Client: A glutamate sits amid leucines and an isoleucine on a helix of my target, a DinB-like domain-containing protein from Streptomyces. I want to understand what a nanobody needs at that site.

The target sequence is: MNDPTATVTERSAEQLLRLEELVGILTDAQYVHRPRDASGIAPHVRHCVDHYSAILAGADSGTVDYDRRTRGGVLERDRGAALARLANVRTRVSTMPPRALGYPVEVLTVVGADGAVARTRSTVGRELLFVSHHAVHHLAMIAPIARSLGVPVPPDFGYAPATLAAGAGPAPA

The starting nanobody is: QLQLVESGGGLVQAGGSMRLSCAASHNVVGGEMGWHRQAPGKQRELVAKIYDGITNYADSVKGRFTISRDNTKNTVYLQMNSLKVEDTAVYYCAAALVLFNKTYWGQGTQVTVSS

Folding the sequences together gives this model.
């Protein structure tokens, strides 16, 4: 009985749970902390939430718009709100029917600094995989920030699944 | 470091009821939490677990025990009704954290059901 598309939703939900658990062990101050000259943890969490939310909305509407978002909102200021949103998104991913992964979607994304938008055809499952891979970038940025604040972050946090499977995961110091 | 603290155990007569609580030191209640028990001379066994609102129970406790969760208090509960002498055991709270790929255990609370 192994359905490969069910594996995609399980892995996405696991990634979201790992992020949810990390945000849960932060203090409120650590979550909103802003390093000098860099983004903090909260904007990276919001980016992950925004992308997952876009594909969930697109599964319903047929259109995925990764660039429709609210910067600097409650997700960046309130750890409790971020936790609630992460839990909601994770639950919706984990309960997605397997056949929904095959549904067609039109994807809108900004492809240039001038604001140019590309329109491409895809499926829900392909975009869910993209979103989970995109989130790895943000997890990789969160990890060193959290570590600099004294938060215990596992060495494999922020590595792509393919990198870990190939044995090319975290290097010593 | 995540700590789990059980409370609510003790002595109860058969047919009675008891409620166990397990408080977690961190807000990580989105993952799987549950209760296990170990009777003298037996292996630890799953009693009940809850993940994302979905519950599972050992056959021996279905209909008598209810697991529930209060995410605002980082606490999971086990309501035990119609207790039997066979329910006598040390009950352990468990939390499985995917982030650390590790299961955390409480120290256990004794439940003794007398006839």
């Amino acid at each position: 009985m192994n359905d490969p598309t069910a594996t995609v939703t399980e892995r996405s939900a696991e990634q979201l749970l790992r992020l949810e658990e990390l945000v849960g062990i932060l203090t409120d101050a650590q979550y909103v902390h802003r390093p000098r000259d860099a983004s903090g943890i909260a904007p990276h969490v919001r980016h992950c939430v925004d992308h997952y939310s876009a594909i969930l909305a697109g599964a319903d509407s047929g259109t995925v718009d990764y660039d429709r978002r609210t910067r600097g909102g409650v997700l960046e200021r309130d750890r409790g709100a971020a936790l609630a949103r992460l839990a909601n998104v994770r639950t919706r991913v984990s309960t997605m029917p397997p056949r929904a992964l095959g549904y067609p979607v039109e994807v809108l994304t900004v492809v240039g600094a001038d604001g140019a938008v590309a329109r491409t055809r895809s499926t829900v499952g392909r975009e869910l995989l993209f979103v989970s891979h995109h989130a790895v970038h943000h997890l990789a940025m969160i990890a060193p920030i959290a570590r600099s604040l004294g938060v215990p972050v596992p060495p494999d946090f922020g590595y792509a699944p393919a990198t870990l499977a190939a044995g090319a995961g975290p290097a010593p110091a | 470091q995540l700590q789990l603290v059980e409370s609510g155990g003790g002595l109860v007569q058969a047919g009675g009821s008891m409620r166990l609580s397990c408080a977690a030191s961190h807000n990580v209640v989105g993952g799987e939490m549950g209760w296990h028990r170990q009777a003298p001379g037996k292996q630890r066994e799953l009693v009940a677990k809850i993940y994302d609102g979905i519950t599972n129970y050992a056959d021996s406790v279905k209909g008598r025990f209810t697991i529930s969760r209060d995410n605002t208090k980082n606490t999971v509960y086990l309501q035990m009704n119609s207790l039997k002498v066979e329910d006598t055991a040390v009950y352990y709270c468990a939390a499985a954290l995917v982030l650390f790929n590790k299961t955390y255990w409480g120290q256990g609370t004794q439940v003794t059901v007398s006839s």

Consultant: That glutamate is E21, numbering each chain sequentially rather than by an antibody scheme. All structures and binding outcomes here are computed, not measured.

The binder's CDR3 residues L97, V98, L99 and F100 lie along the target helix from E14 to I25 and reach a target loop carrying P152, P154 and F157. In CDR1, H26 rests on target I25 and N27 on target L83. In CDR2, D52 forms a salt bridge with target R90.

Client: What is the impact of G31T on binding strength?

Consultant: Predicted binding strength increases. The CDR1 glycine only grazes target L17 and E21, whereas threonine hydrogen-bonds to E21. A short side chain with a hydroxyl suits a nearby carboxylate, which probably explains the gain. T31 is carried forward.

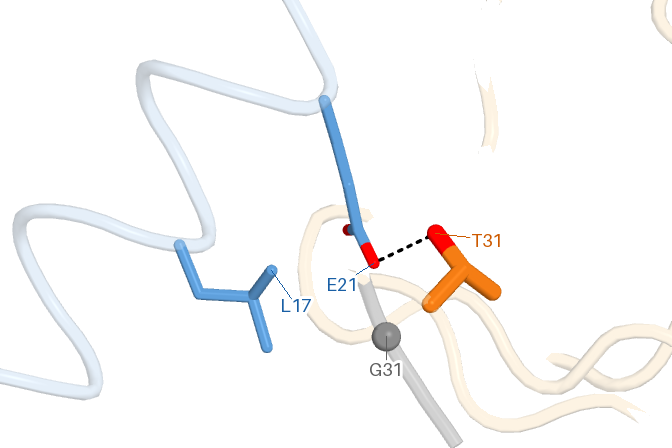
G31T beside target L17 and E21, with the old side chain gray, the new one orange and the target's residues blue. Only one of the repeated predictions is pictured each time, with dashes for its possible hydrogen bonds; the description keeps to bonds found in a majority of the models.

Client: Does F100Y improve affinity?

Consultant: Yes, modelled affinity improves. Tyrosine keeps phenylalanine's packing against target I25, P152 and P154 and adds a hydrogen bond to the P152 backbone. The hydroxyl seems to supply a polar anchor at no cost to the ring's fit. Y100 joins T31 in the best design so far.

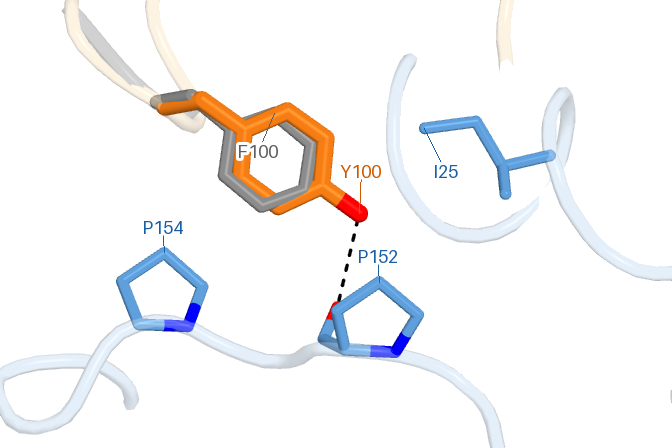
F100Y with target I25, P152 and P154.

Client: Is L99W a gain, a loss or neutral?

Consultant: A large predicted loss. Binder L99 nestles among target R18, E21, L22, P154 and F157, with backbone hydrogen bonds to R18 and E21. With tryptophan, the binder cannot be placed reliably. The indole may be too bulky for the space between helix and loop, so leucine stays.

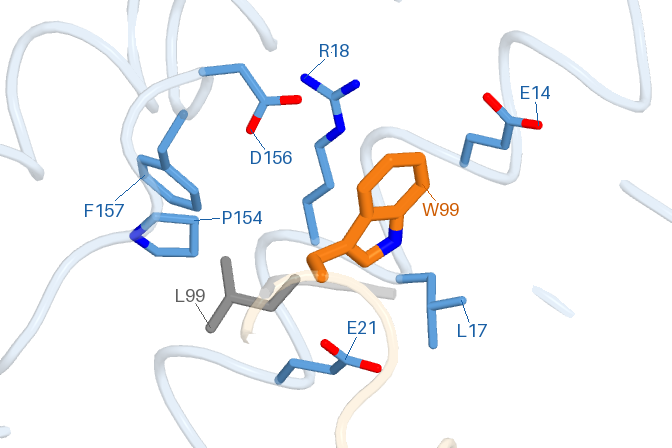
L99W with target residues including R18, E21, P154 and F157.

Client: Where does L99I land relative to the best design so far?

Consultant: Below it in predicted binding. Isoleucine touches the same target residues as leucine, but the backbone hydrogen bond to R18 disappears. Branching closer to the main chain may shift how the loop sits, even with size and hydrophobicity conserved.

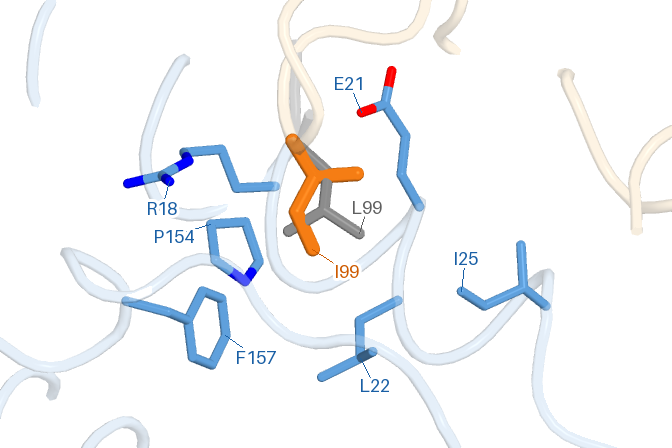
L99I among target R18, E21, L22, I25, P154 and F157.

Client: What's the verdict on Y51K?

Consultant: Favourable: computed binding improves. The CDR2 tyrosine only brushes target L17, while lysine lies near target R90. Two positive charges would normally repel, so the contacts don't explain this gain. K51 is kept alongside T31 and Y100.

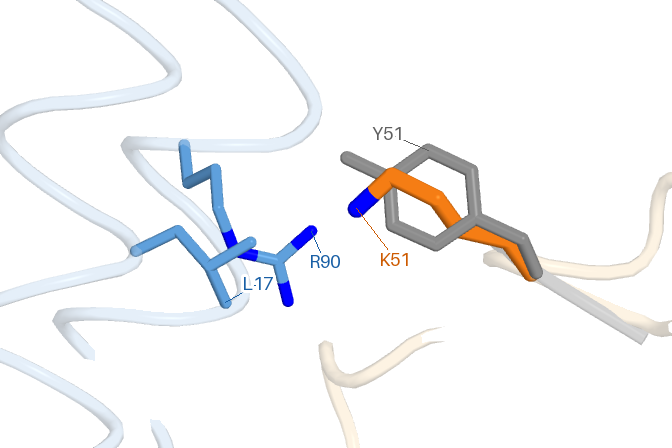
Y51K near target L17 and R90.

Client: How does K51L affect recognition of the target?

Consultant: Recognition is predicted to suffer. Leucine removes the positive charge near target R90 but finds no lasting contact of its own. A hydrophobic group with nothing to cover may be less suitable here than a well-solvated lysine.

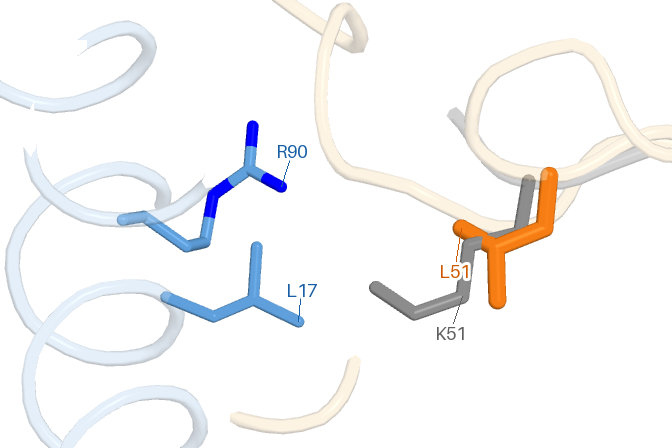
K51L with target L17 and R90.

Client: What does L97N do to binding strength?

Consultant: Expected binding strength decreases. Leucine's packing against target E21 gives way to a hydrogen bond, and binder V98 gains a backbone hydrogen bond to target R18. However, binder L99 loses its packing against R18, and binder Y100 comes away from target I25. The new polar bonds apparently don't repay the lost packing.

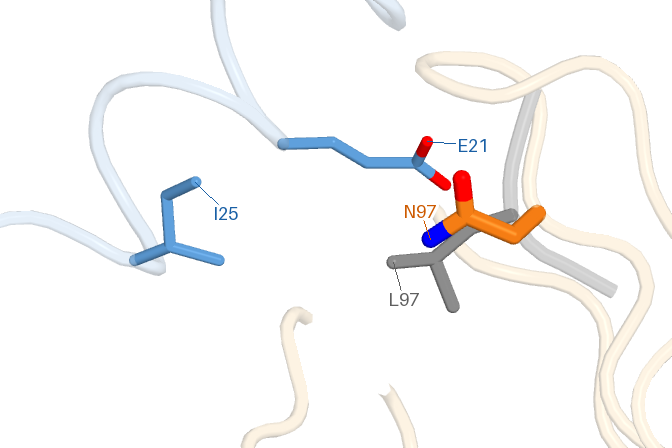
L97N beside target E21 and I25.

Client: Can you tell me whether L99S improves affinity?

Consultant: No, predicted affinity drops sharply. Serine still touches target R18 and adds a hydrogen bond to E21, but gives up L22, P154, F157 and the backbone bond to R18. Elsewhere, binder T31 loses its bond to target E21, binder V98 leaves target E14, and binder K51 is no longer near target R90. Serine seems too small and polar to bridge helix and loop.

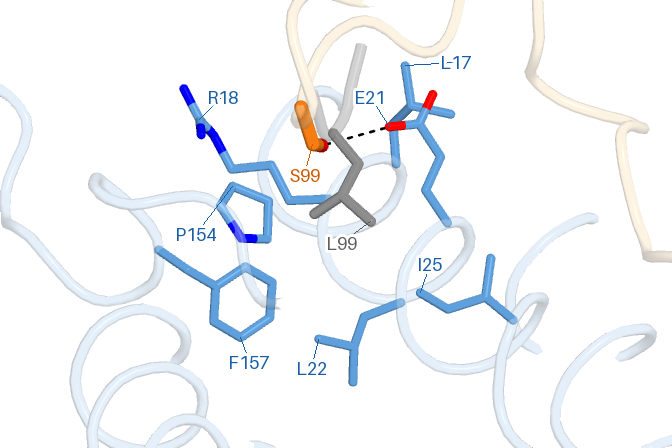
L99S with target residues including R18, E21, L22, P154 and F157.

Client: How would you label L99V: gain, loss or neutral?

Consultant: A loss in modelled binding. Valine retains target R18, E21, P154 and F157, but misses L22 and the backbone bond to R18. Binder Y100 also loses contact with target I25. Staying hydrophobic probably makes this milder than serine, though valine lacks leucine's reach.

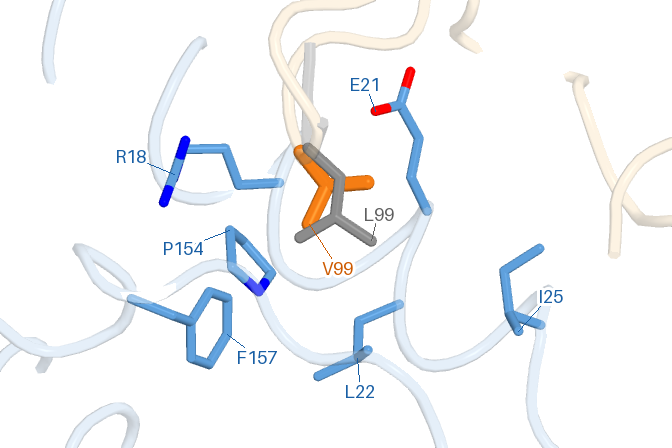
L99V among target R18, E21, L22, I25, P154 and F157.

Client: Where does K51W stand against the best design so far?

Consultant: Below it, by prediction. Lysine's proximity to target R90 goes, and tryptophan settles against nothing on the target. Lysine thus outranks tyrosine, leucine and tryptophan. That could reflect a preference for a flexible, polar side chain, although no attractive contact accounts for it.

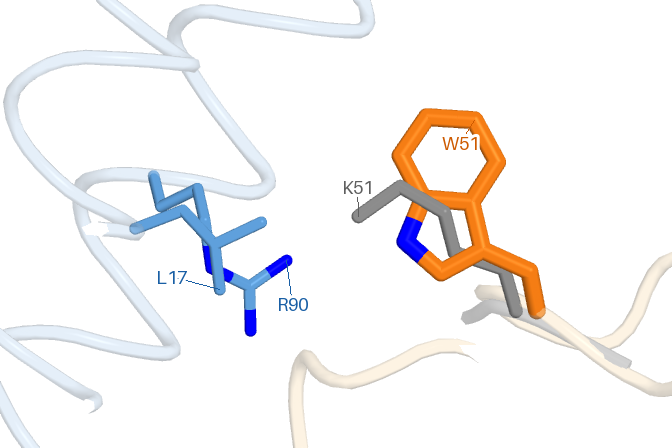
K51W near target L17 and R90.

Client: And the verdict on V98N?

Consultant: Unfavourable, with weaker predicted binding. Asparagine preserves the contacts with target L17 and R18 and the backbone bond to E21, but loses valine's contact with E14. Valine is probably a better match for the nonpolar surface formed by L17 and the carbon stems of its charged neighbours.

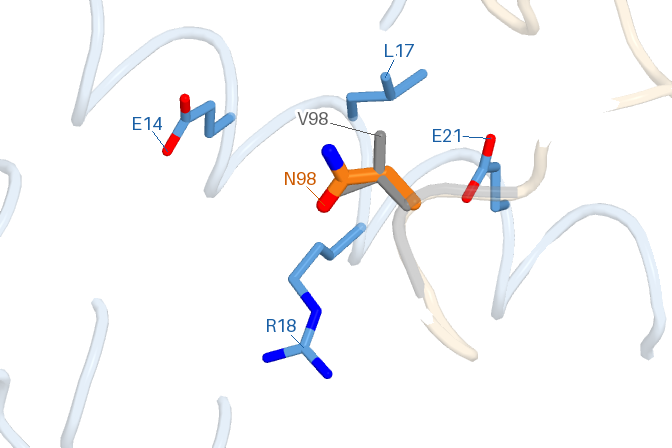
V98N against target E14, L17, R18 and E21.

Client: What effect does G30T have on how well the binder recognises the target?

Consultant: Modelled recognition suffers badly. Glycine lies in faint contact with target L17, E20 and R90. Threonine presses against E20, but binder N27 loses target L83, binder T31 loses its bond to target E21, and binder K51 parts from target R90. CDR1 may need glycine's small size or backbone freedom here, even though the same substitution helps next door.

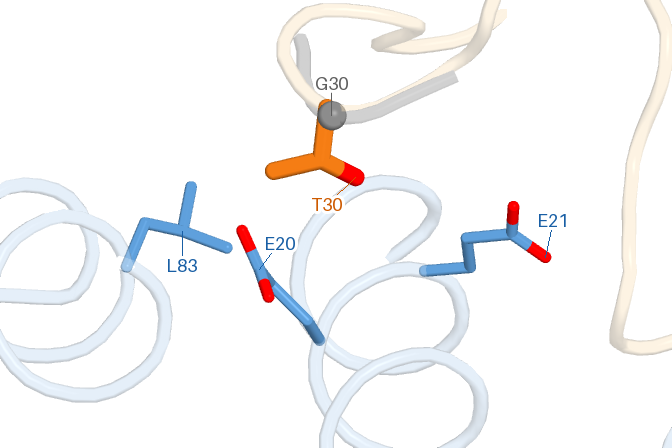
G30T with target E20, E21 and L83, the old binder laid onto the new pose.

Client: What impact does L99D have on binding strength?

Consultant: Computed binding strength decreases greatly. No trustworthy bound arrangement emerges, so aspartate's contacts are unknown. It would presumably put a negative charge beside target E21, in the largely hydrophobic recess that leucine fills.

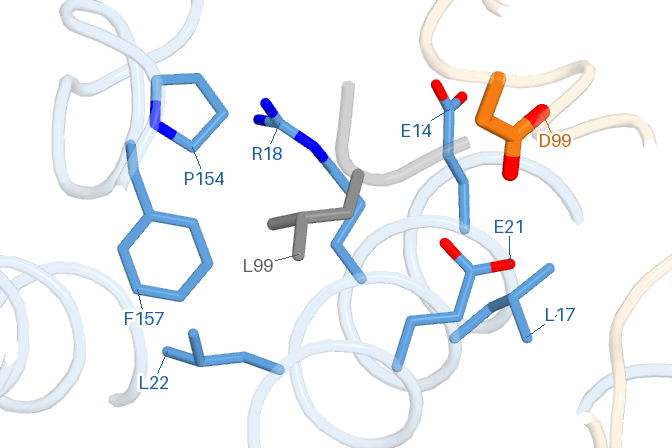
L99D laid onto the earlier design's pose, with target residues including R18, E21, L22 and F157.

Client: Is affinity any better with Y100R?

Consultant: No, expected affinity falls steeply. The binder's placement becomes uncertain, leaving no dependable contacts to compare. Arginine is long and can donate hydrogen bonds, but it likely cannot replace an aromatic ring lying against target I25, P152 and P154.

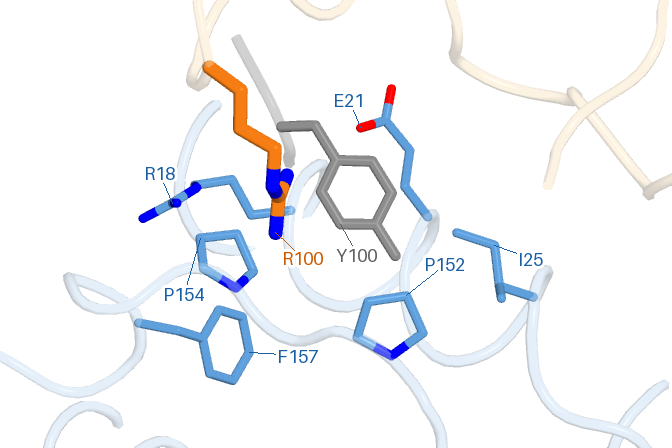
Y100R laid onto the earlier design's pose, with target residues including I25, P152 and P154.

Client: Gain, loss or neutral for H26G?

Consultant: A predicted loss. Histidine rests against target I25, while glycine merely skims target G24. Removing the ring gives up that packing and may also loosen CDR1.

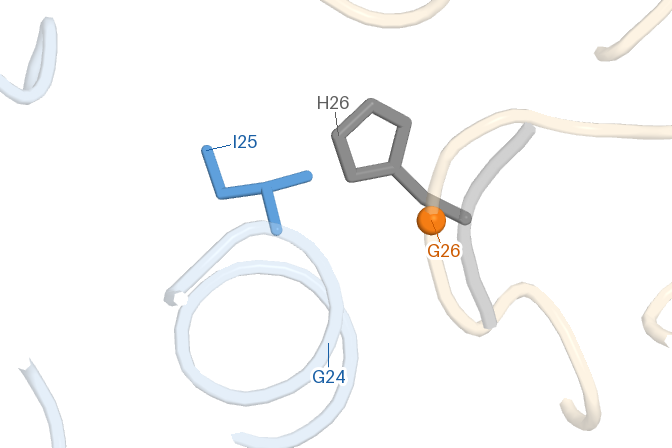
H26G beside target G24 and I25.

Client: Where does L97K land relative to the best design so far?

Consultant: Far below it in predicted binding. Like leucine, lysine lies against target E21, and it forms no salt bridge despite the opposite charge. Binder V98 gains a backbone bond to target R18, but binder H26, N27 and T31 lose their respective contacts with target I25, L83 and E21. Since asparagine also disturbs other contacts, L97 may help seat the residues around it.

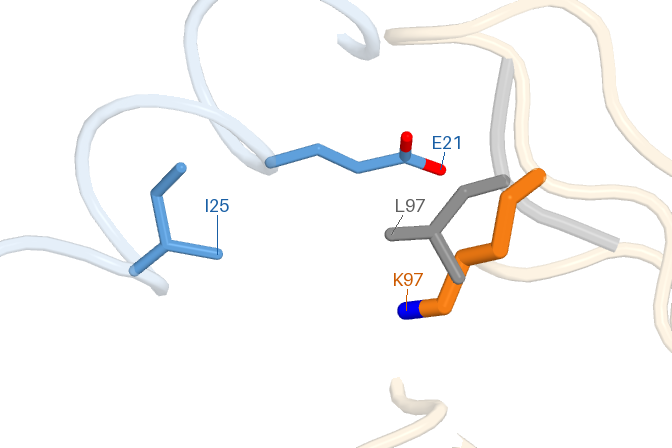
L97K with target E21 and I25.

Client: Which candidate ranks highest overall?

Consultant: The one combining G31T, Y51K and F100Y. Its predicted binding is far better than the starting design's, and its interface is modelled with confidence.

Its sequence is: QLQLVESGGGLVQAGGSMRLSCAASHNVVGTEMGWHRQAPGKQRELVAKIKDGITNYADSVKGRFTISRDNTKNTVYLQMNSLKVEDTAVYYCAAALVLYNKTYWGQGTQVTVSS

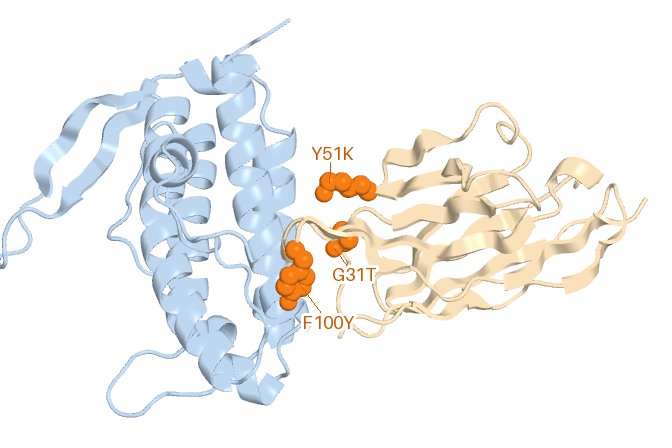
The whole final complex, with the target pale blue, the binder pale orange and the side chains that differ from the start as orange spheres.

Client: So what does this target want from a binder?

Consultant: The predictions favour a hydrophobic CDR3 spanning the target's helix and loop, with target E21 met by backbone hydrogen bonds from binder V98 and L99 and by threonine at binder position 31. Position 99 prefers leucine: isoleucine and valine fall short, and tryptophan, serine and aspartate cost far more. Position 100 suits an aromatic ring, with tyrosine ahead of phenylalanine, while L97 and V98 beat the polar replacements tried.

Around that core, the predictions favour binder H26, G30 and K51, though the lysine's advantage is unexplained. Binder N27 and D52 contact target L83 and R90, but no candidate tests them. Avoid crowding position 30, stripping the side chain from 26, or trading CDR3 packing for a charge or an extra hydrogen bond. The added hydrogen bonds that accompany predicted gains here leave the existing packing intact.